Designing a minibinder against a dual OB-containing domain protein

The target is a dual OB-containing domain protein from an unclassified Quinella, possibly a single domain of it: MKIFKLVILAVSAKHNNFCVAGVDIDSGKWIRPISERAEFEEAVPLEDLKYPDGSHVELLDVVEIKFSDQSADNPIQPENFFYNQKYFWQKVGRVTLQEVIDRRGYDLRDKIFYNNERSIFGADVEKVSTRESLLLLPVENLFIAVEQDKEHKKFFADFEYRGKKYFRFSVGDKAIGKKYETNGAGKYFLKESASVVFSLTNPFSANYQCYKMLAQIF

The starting minibinder, our first reference, is: QDDEDDLEFLKMSLAQRRKFHKWLMKNKRDDFEEVVDRMFNDDDFNEEEFEKAMKKFYRLYKRDLRQ

Here is the predicted structure of the unmutated complex.
């Protein structure tokens, strides 16, 4: 059983489960804690995000988590590790994002997950010798595009990274939906400079594509 | 013919899925990307609904190949 202290850098929800990711405060390496219970499909149920005192995990919490010795062996998301569900997660502190950046830096790459598209074929990821599915990157000129599809709003990100423009990227950060829920369709300037956690999804079964998303915008 | 195409869709190899995806991006990009976006933005749109939409695209793909 291994114990890590993670700085929580992404919490995204779909339905009743959560995708949670953080960096080990000592090594700076990414870890995505996932439930051993198959019904949660490599996510974390809300009940497991509750500290013993009844409060919930928040971004930039330093959280002590006890992990199973068993690897998830996910070829797309190598950062996935089963946490031991016999133990509560323990809040042991908080840090600022700047402290994280000062200590470990950004995960600068020439490309956001292997190519310049919004997705990549999963078999092409499986061929790469050094795989990753989580990146903390600096972006410039971040806009949120809001679209209206009848009664449902959609949110996309346009931004610049290393001088290249990216358009219509998916946004998994739940705070963006809340921030723009009353806005009409349009493109809204959010930040001149932002730190963003990007994530790569597991492949969708029908087309075997892994999609890139902004999991957290700071 | 739709029933046959649907069965072929379910049995595609990875190489066949790559060819189909390339065709989607070349020929149906806007419509296809709208379906993908619903996976991320529409809480009622799950993997089953995605598969259903992809089957419709596959029928168009096969019709195009037969001509």
């Amino acid at each position: 059983m291994k114990i890590f202290k993670l700085v929580i850098l992404a919490v995204s929800a779909k339905h009743n489960n959560f995708c949670v990711a953080g960096v080990d405060i000592d090594s700076g390496k990414w870890i995505r804690p996932i439930s051993e219970r198959a019904e949660f499909e490599e996510a974390v149920p809300l009940e497991d995000l509750k500290y013993p005192d009844g409060s919930h995990v928040e971004l930039l919490d330093v959280v002590e988590i006890k992990f199973s010795d068993q690897s998830a062996d996910n070829p797309i998301q190598p950062e996935n590790f089963f946490y031991n569900q016999k133990y509560f997660w323990q809040k042991v502190g908080r840090v600022t994002l700047q402290e994280v950046i000062d200590r470990r830096g950004y995960d600068l790459r020439d490309k956001i997950f292997y190519n310049n598209e919004r997705s990549i074929f999963g078999a092409d990821v499986e061929k790469v010798s050094t795989r990753e599915s989580l990146l903390l990157l600096p972006v410039e000129n971040l806009f949120i595009a809001v679209e209206q599809d009848k009664e449902h709003k959609k949110f996309f990100a346009d931004f610049e990274y290393r001088g290249k423009k990216y358009f219509r990227f998916s946004v998994g950060d739940k705070a963006i939906g809340k921030k723009y829920e009353t806005n009409g369709a349009g493109k809204y300037f959010l930040k001149e400079s932002a730190s963003v956690v990007f994530s790569l999804t597991n492949p969708f079964s029908a087309n075997y594509q892994c999609y890139k998303m902004l999991a957290q915008i700071f | 013919q739709d029933d046959e195409d649907d069965l072929e869709f379910l049995k595609m190899s990875l190489a066949q899925r790559r060819k189909f995806h390339k065709w989607l991006m070349k020929n149906k990009r806007d419509d296809f990307e709208e379906v993908v976006d619903r996976m991320f933005n529409d809480d009622d749109f799950n993997e089953e609904e995605f598969e259903k939409a992809m089957k419709k695209f596959y029928r168009l793909y096969k019709r195009d190949l037969r001509q």

Every structure and every effect on binding described here comes from computation, not measurement.

If the binder acquires p.Met39Leu, which way does predicted binding move? Upward. In the binder's second helix, both side chains lie against target Phe204, which the less flexible leucine may fit better. Nearby helix contacts also rearrange, with binder Leu14 moving to target Ala123, Arg17 to target Tyr208 and His21 to target Phe121, so the cause may not be purely local. This variant becomes the reference.

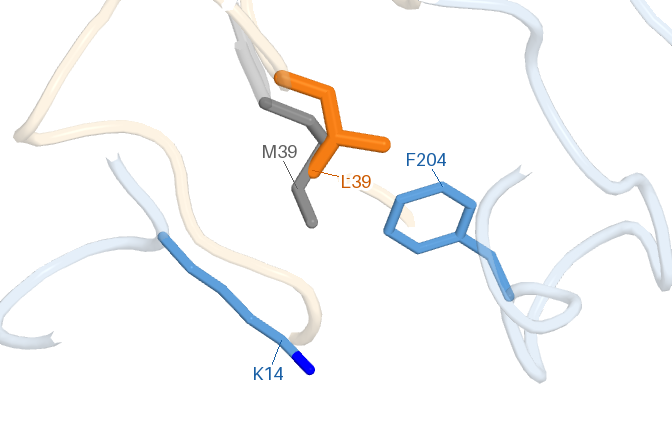
The p.Met39Leu edit near target Lys14 and Phe204, with the old side chain gray, the new one orange and target residues blue. These views use one predicted model apiece and draw its polar contacts as dashes; some don't hold up in repeat predictions, and the text doesn't count them.

Does binding get better or worse with p.Asp42Gly? Worse, the prediction says. Binder Asp42 sits in a loop near the like-charged target Asp149, while glycine makes no lasting contact. Removing that repulsion might seem helpful, but glycine may loosen the loop. The reference stands.

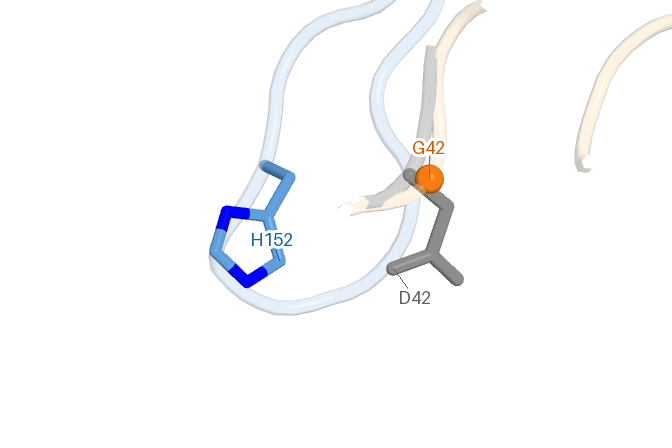
The p.Asp42Gly edit beside target His152.

Is pairing p.Asn41Ser with p.Phe50Leu likely to hurt the interaction? Yes, it is predicted to hurt badly. Serine still touches target Lys154 but lacks the asparagine's hydrogen bond to the backbone of target Phe155. In the third helix, leucine keeps target Phe204 and Ala206 but loses Asn207. Either edit could be responsible, and neither is kept.

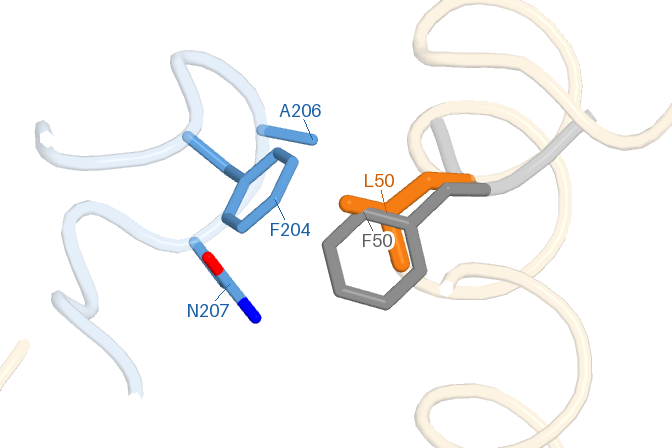
The p.Phe50Leu edit with target Phe204, Ala206 and Asn207.

What is the consequence of p.Glu47Arg? Reduced binding is expected. Binder Glu47, in the third helix, rests against target Phe204, whereas arginine finds no steady partner. The longer, oppositely charged side chain seems poorly suited to this spot, and glutamate stays.

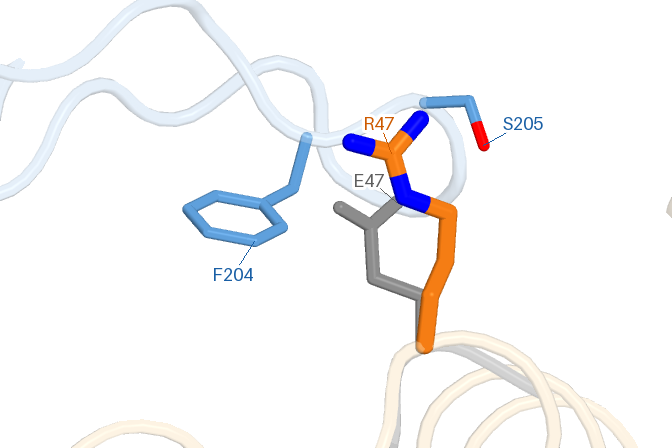
The p.Glu47Arg edit near target Phe204 and Ser205.

How would p.Phe32Tyr change the interaction? It would strengthen it, according to the model. The phenylalanine in the binder's second helix only grazes target Asn207 and Tyr211. Tyrosine keeps the ring and adds a hydroxyl, and a hydrogen bond to Asn207 appears, which plausibly explains the gain. This variant is the new reference.

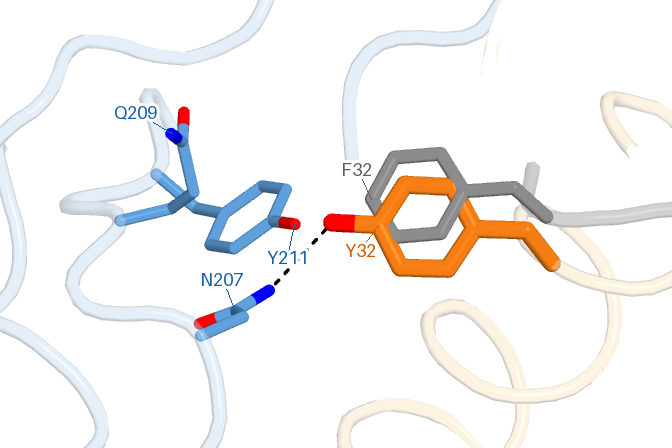
The p.Phe32Tyr edit with target Asn207, Gln209 and Tyr211.

Suppose the reference takes on p.Arg18Asn: where does predicted binding go? Downward. Binder Arg18, in the second helix, lies against target Phe121 and forms a salt bridge with target Asp124. Short, neutral asparagine keeps only the Phe121 contact. The bridge apparently outweighs any repulsion from nearby target Lys127, and arginine stays.

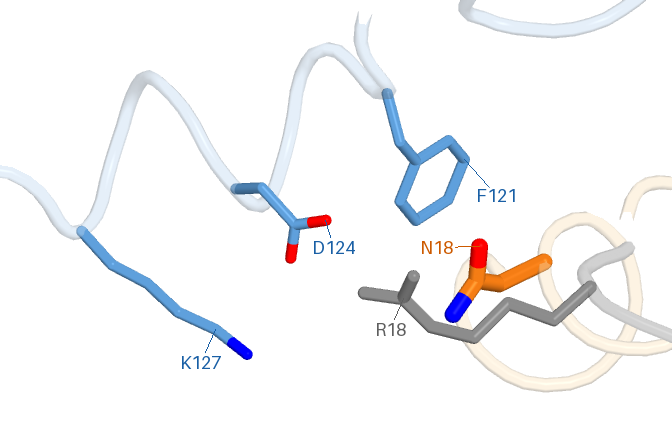
The p.Arg18Asn edit with target Phe121, Asp124 and Lys127.

With Tyr32 now in the binder, is p.Asp42Gly better or worse for binding? Worse again, in the prediction. Here the aspartate leans on target His152, and glycine gives up that contact. Since the edit costs something in both backgrounds, loop flexibility remains a possible shared cause. It is set aside.

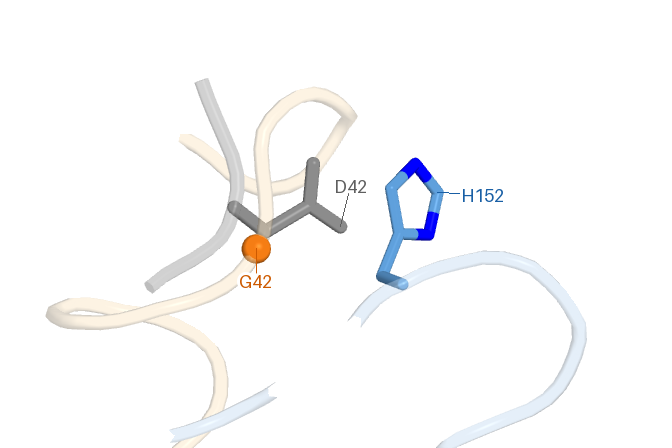
The p.Asp42Gly edit and target His152.

Can you tell whether p.Asn41Leu is likely to hurt? Yes, predicted binding falls sharply. Leucine is close to asparagine in size and still touches target Lys154, but its side chain cannot hydrogen-bond to the backbone of target Phe155. This lone edit suggests that the amide matters more than the bulk. The reference keeps Asn41.

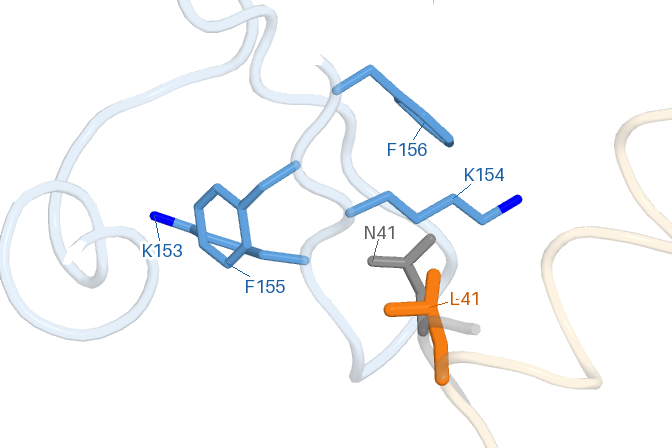
The p.Asn41Leu edit beside target Lys153, Lys154, Phe155 and Phe156.

What does p.Leu14Ile mean for binding? It is predicted to be essentially unaltered. Both hydrophobic side chains reach from the second helix to target Ala123. Binder Arg17 also loses its hydrogen bond and packing with target Tyr208, at no evident net cost. Leucine is retained.

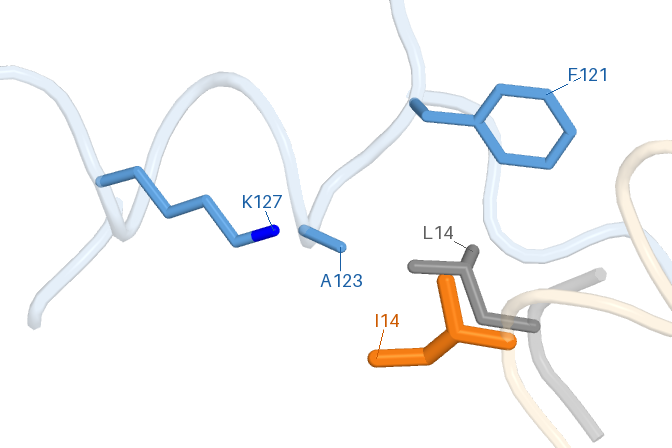
The p.Leu14Ile edit near target Phe121, Ala123 and Lys127.

How would p.Ala15Glu together with p.Arg17Leu change the interaction? They are expected to strengthen it. Binder position 15 has no steady target contact with either residue. At position 17, arginine's hold on target Tyr208 gives way to leucine against target Phe121, a natural hydrophobic pairing. Binder Leu14 shifts to target Tyr208, and binder His21 to target Gln209. This repacking may explain the gain, but neither edit is tested alone. Both enter the reference.

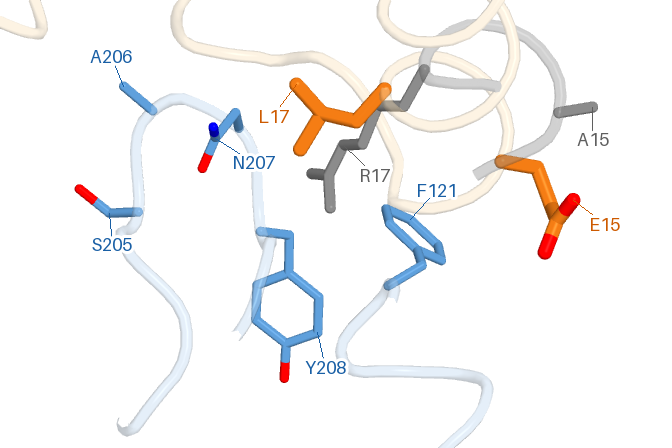
The p.Arg17Leu and p.Ala15Glu edits with target Phe121 and the stretch from Ser205 to Tyr208.

If p.Asp2Val is added, which way does binding move? Probably nowhere; the prediction stays about flat. Near the start of the binder's first helix, neither residue engages the target, so trading charge for hydrophobicity has little to act on. The edit is not kept.

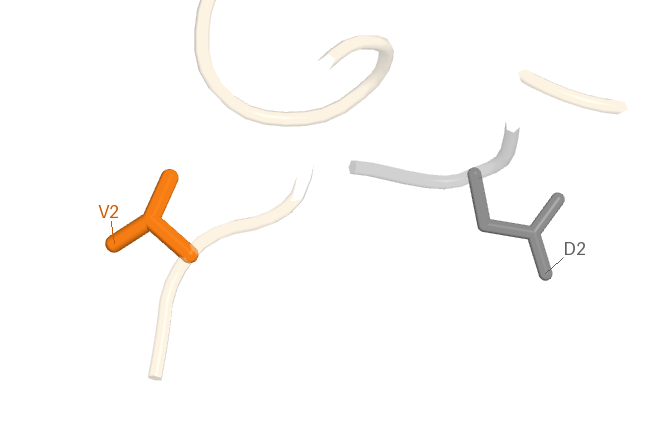
The p.Asp2Val edit, with the old binder laid onto the new pose and no target residue close enough to draw.

Does the hold on the target improve or suffer with p.Arg18Ile? It suffers greatly, by the prediction. Isoleucine touches target Phe121 but, like asparagine, cannot form the salt bridge to target Asp124. Polar and hydrophobic replacements both falling short points to the importance of the charge. Arg18 remains.

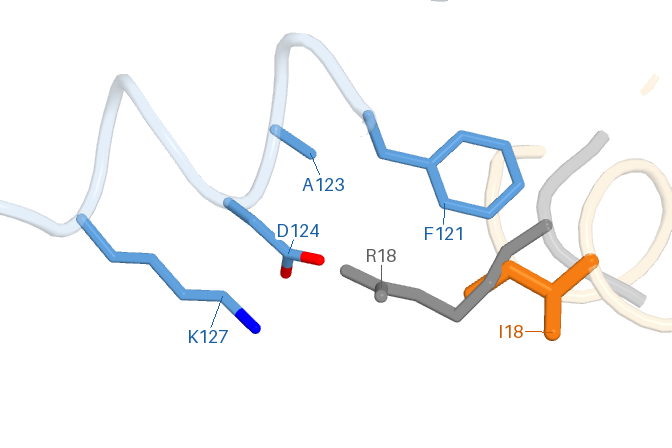
The p.Arg18Ile edit with target Phe121, Ala123, Asp124 and Lys127.

Would p.Leu14Pro combined with p.Asn41Glu harm the interaction? Yes, harm is predicted. Proline, which can strain a helix, contacts target Phe121 in place of Tyr208. Glutamate stays against target Lys154, but the hydrogen bond to the Phe155 backbone disappears, as with the earlier replacements of binder Asn41. The blame cannot be divided, and both edits are dropped.

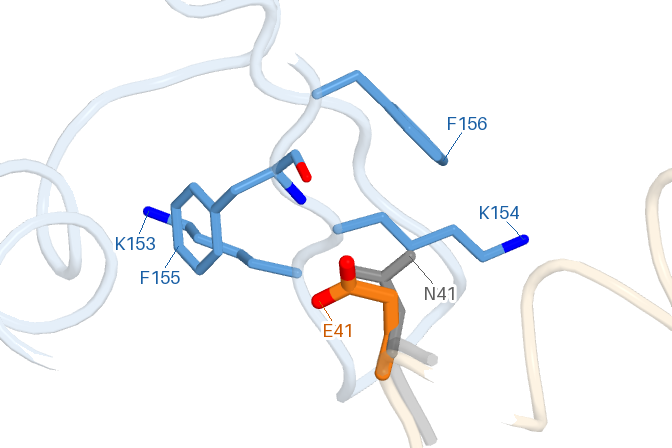
The p.Asn41Glu edit beside target Lys153, Lys154, Phe155 and Phe156.

What follows from p.Tyr32Ala with p.Asp42Asn? Greatly reduced binding, the model suggests. Alanine loses the tyrosine's hydrogen bond to target Asn207 and makes no lasting contact, while asparagine still rests on target His152. Losing the tyrosine is the more visible explanation, though losing the loop's charge may also count. The reference is unchanged.

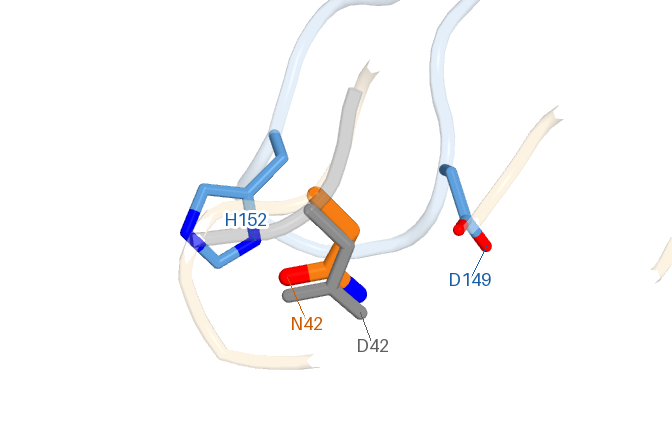
The p.Asp42Asn edit near target Asp149 and His152.

How would p.Asp42Gly and p.Asp43Gly together affect the interaction? They would weaken it, in the model. Binder Asp42 loses its contact with target His152, while binder Asp43 has no steady contact to lose. The glycines only brush the target around Ala13 and Ser170. A floppier loop again fits the result, and both aspartates stay.

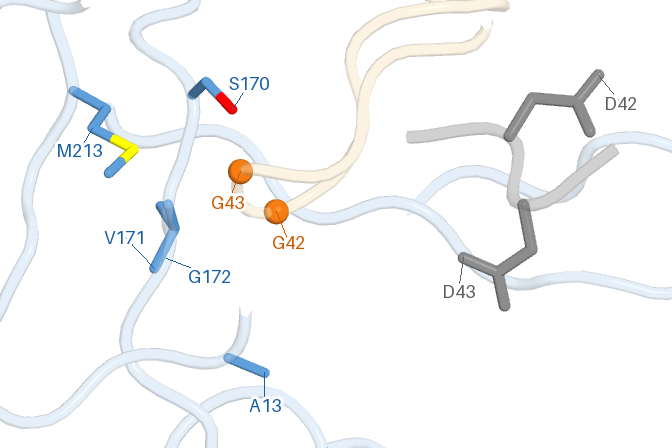
The p.Asp42Gly and p.Asp43Gly edits with target Ala13, Ser170, Val171, Gly172 and Met213, the old binder laid onto the new pose.

Should the reference acquire p.Glu34His, where would predicted binding go? It would stay roughly level. In the second helix, glutamate forms a salt bridge with target Lys154 but sits near the negative target Asp149. Histidine hydrogen-bonds to Lys154 instead, so the lost attraction and the relieved repulsion may cancel. Glutamate is retained.

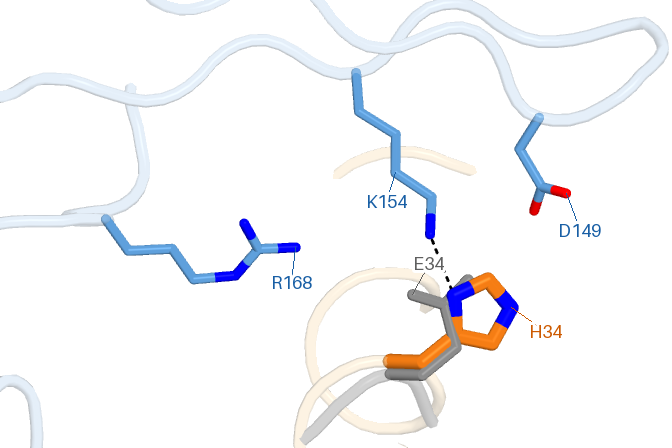
The p.Glu34His edit with target Asp149, Lys154 and Arg168.

Is binding better or worse with p.Phe40Glu? Far worse, as computed. Binder Phe40, in the second helix, nestles among target Ser170, Phe204, Tyr211 and Met213. Glutamate gains a salt bridge to target Arg118 and a hydrogen bond to Ser170, and still touches Phe204, but loses Tyr211 and Met213. The polar bonds apparently cannot pay for putting a charge in this largely hydrophobic site. Phenylalanine stays.

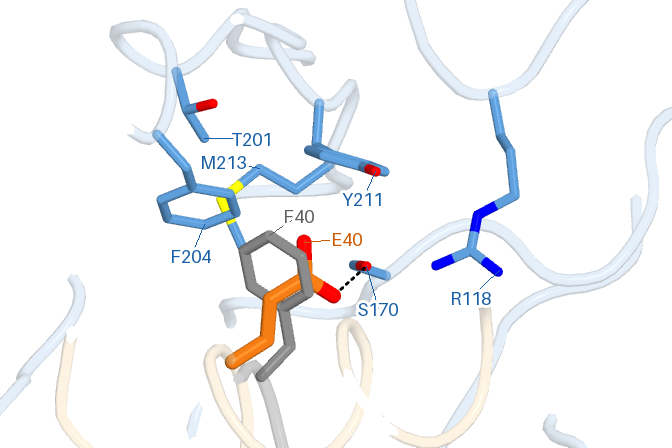
The p.Phe40Glu edit among target Arg118, Ser170, Thr201, Phe204, Tyr211 and Met213.

The best design overall carries p.Ala15Glu, p.Arg17Leu, p.Phe32Tyr and p.Met39Leu. It is predicted to bind far better than the start, and its interface is modelled with confidence. Its sequence is: QDDEDDLEFLKMSLEQLRKFHKWLMKNKRDDYEEVVDRLFNDDDFNEEEFEKAMKKFYRLYKRDLRQ

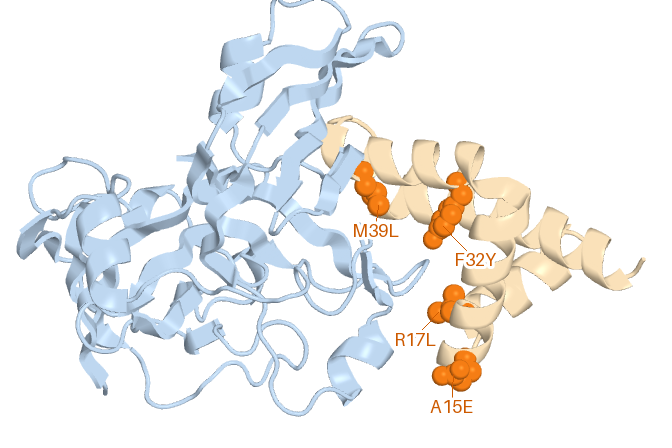
The whole final complex, with the target pale blue, the binder pale orange and the side chains that differ from the start as orange spheres.

The predictions favor a binder whose second helix brings hydrophobic side chains to the target's aromatic residues: Phe40 among target Phe204, Tyr211 and Met213, Leu39 against Phe204, and leucine or isoleucine at position 14. Leu17 against target Phe121 is favored too, though only tested alongside Glu15.

They also favor well-placed polar groups: binder Arg18 for target Asp124, Asn41 for the backbone of target Phe155, and Tyr32 for target Asn207. Binder Asp37 bridges to target Arg118 and Arg168, and binder Phe50 covers target Ala206 and Asn207, but neither is tested alone. Binder positions 2 and 34 tolerate the substitutions tried.

The changes to avoid, on these predictions, are a negative charge in place of binder Phe40, a neutral residue at 18, loss of the amide at 41, glycine at 42 and arginine at 47.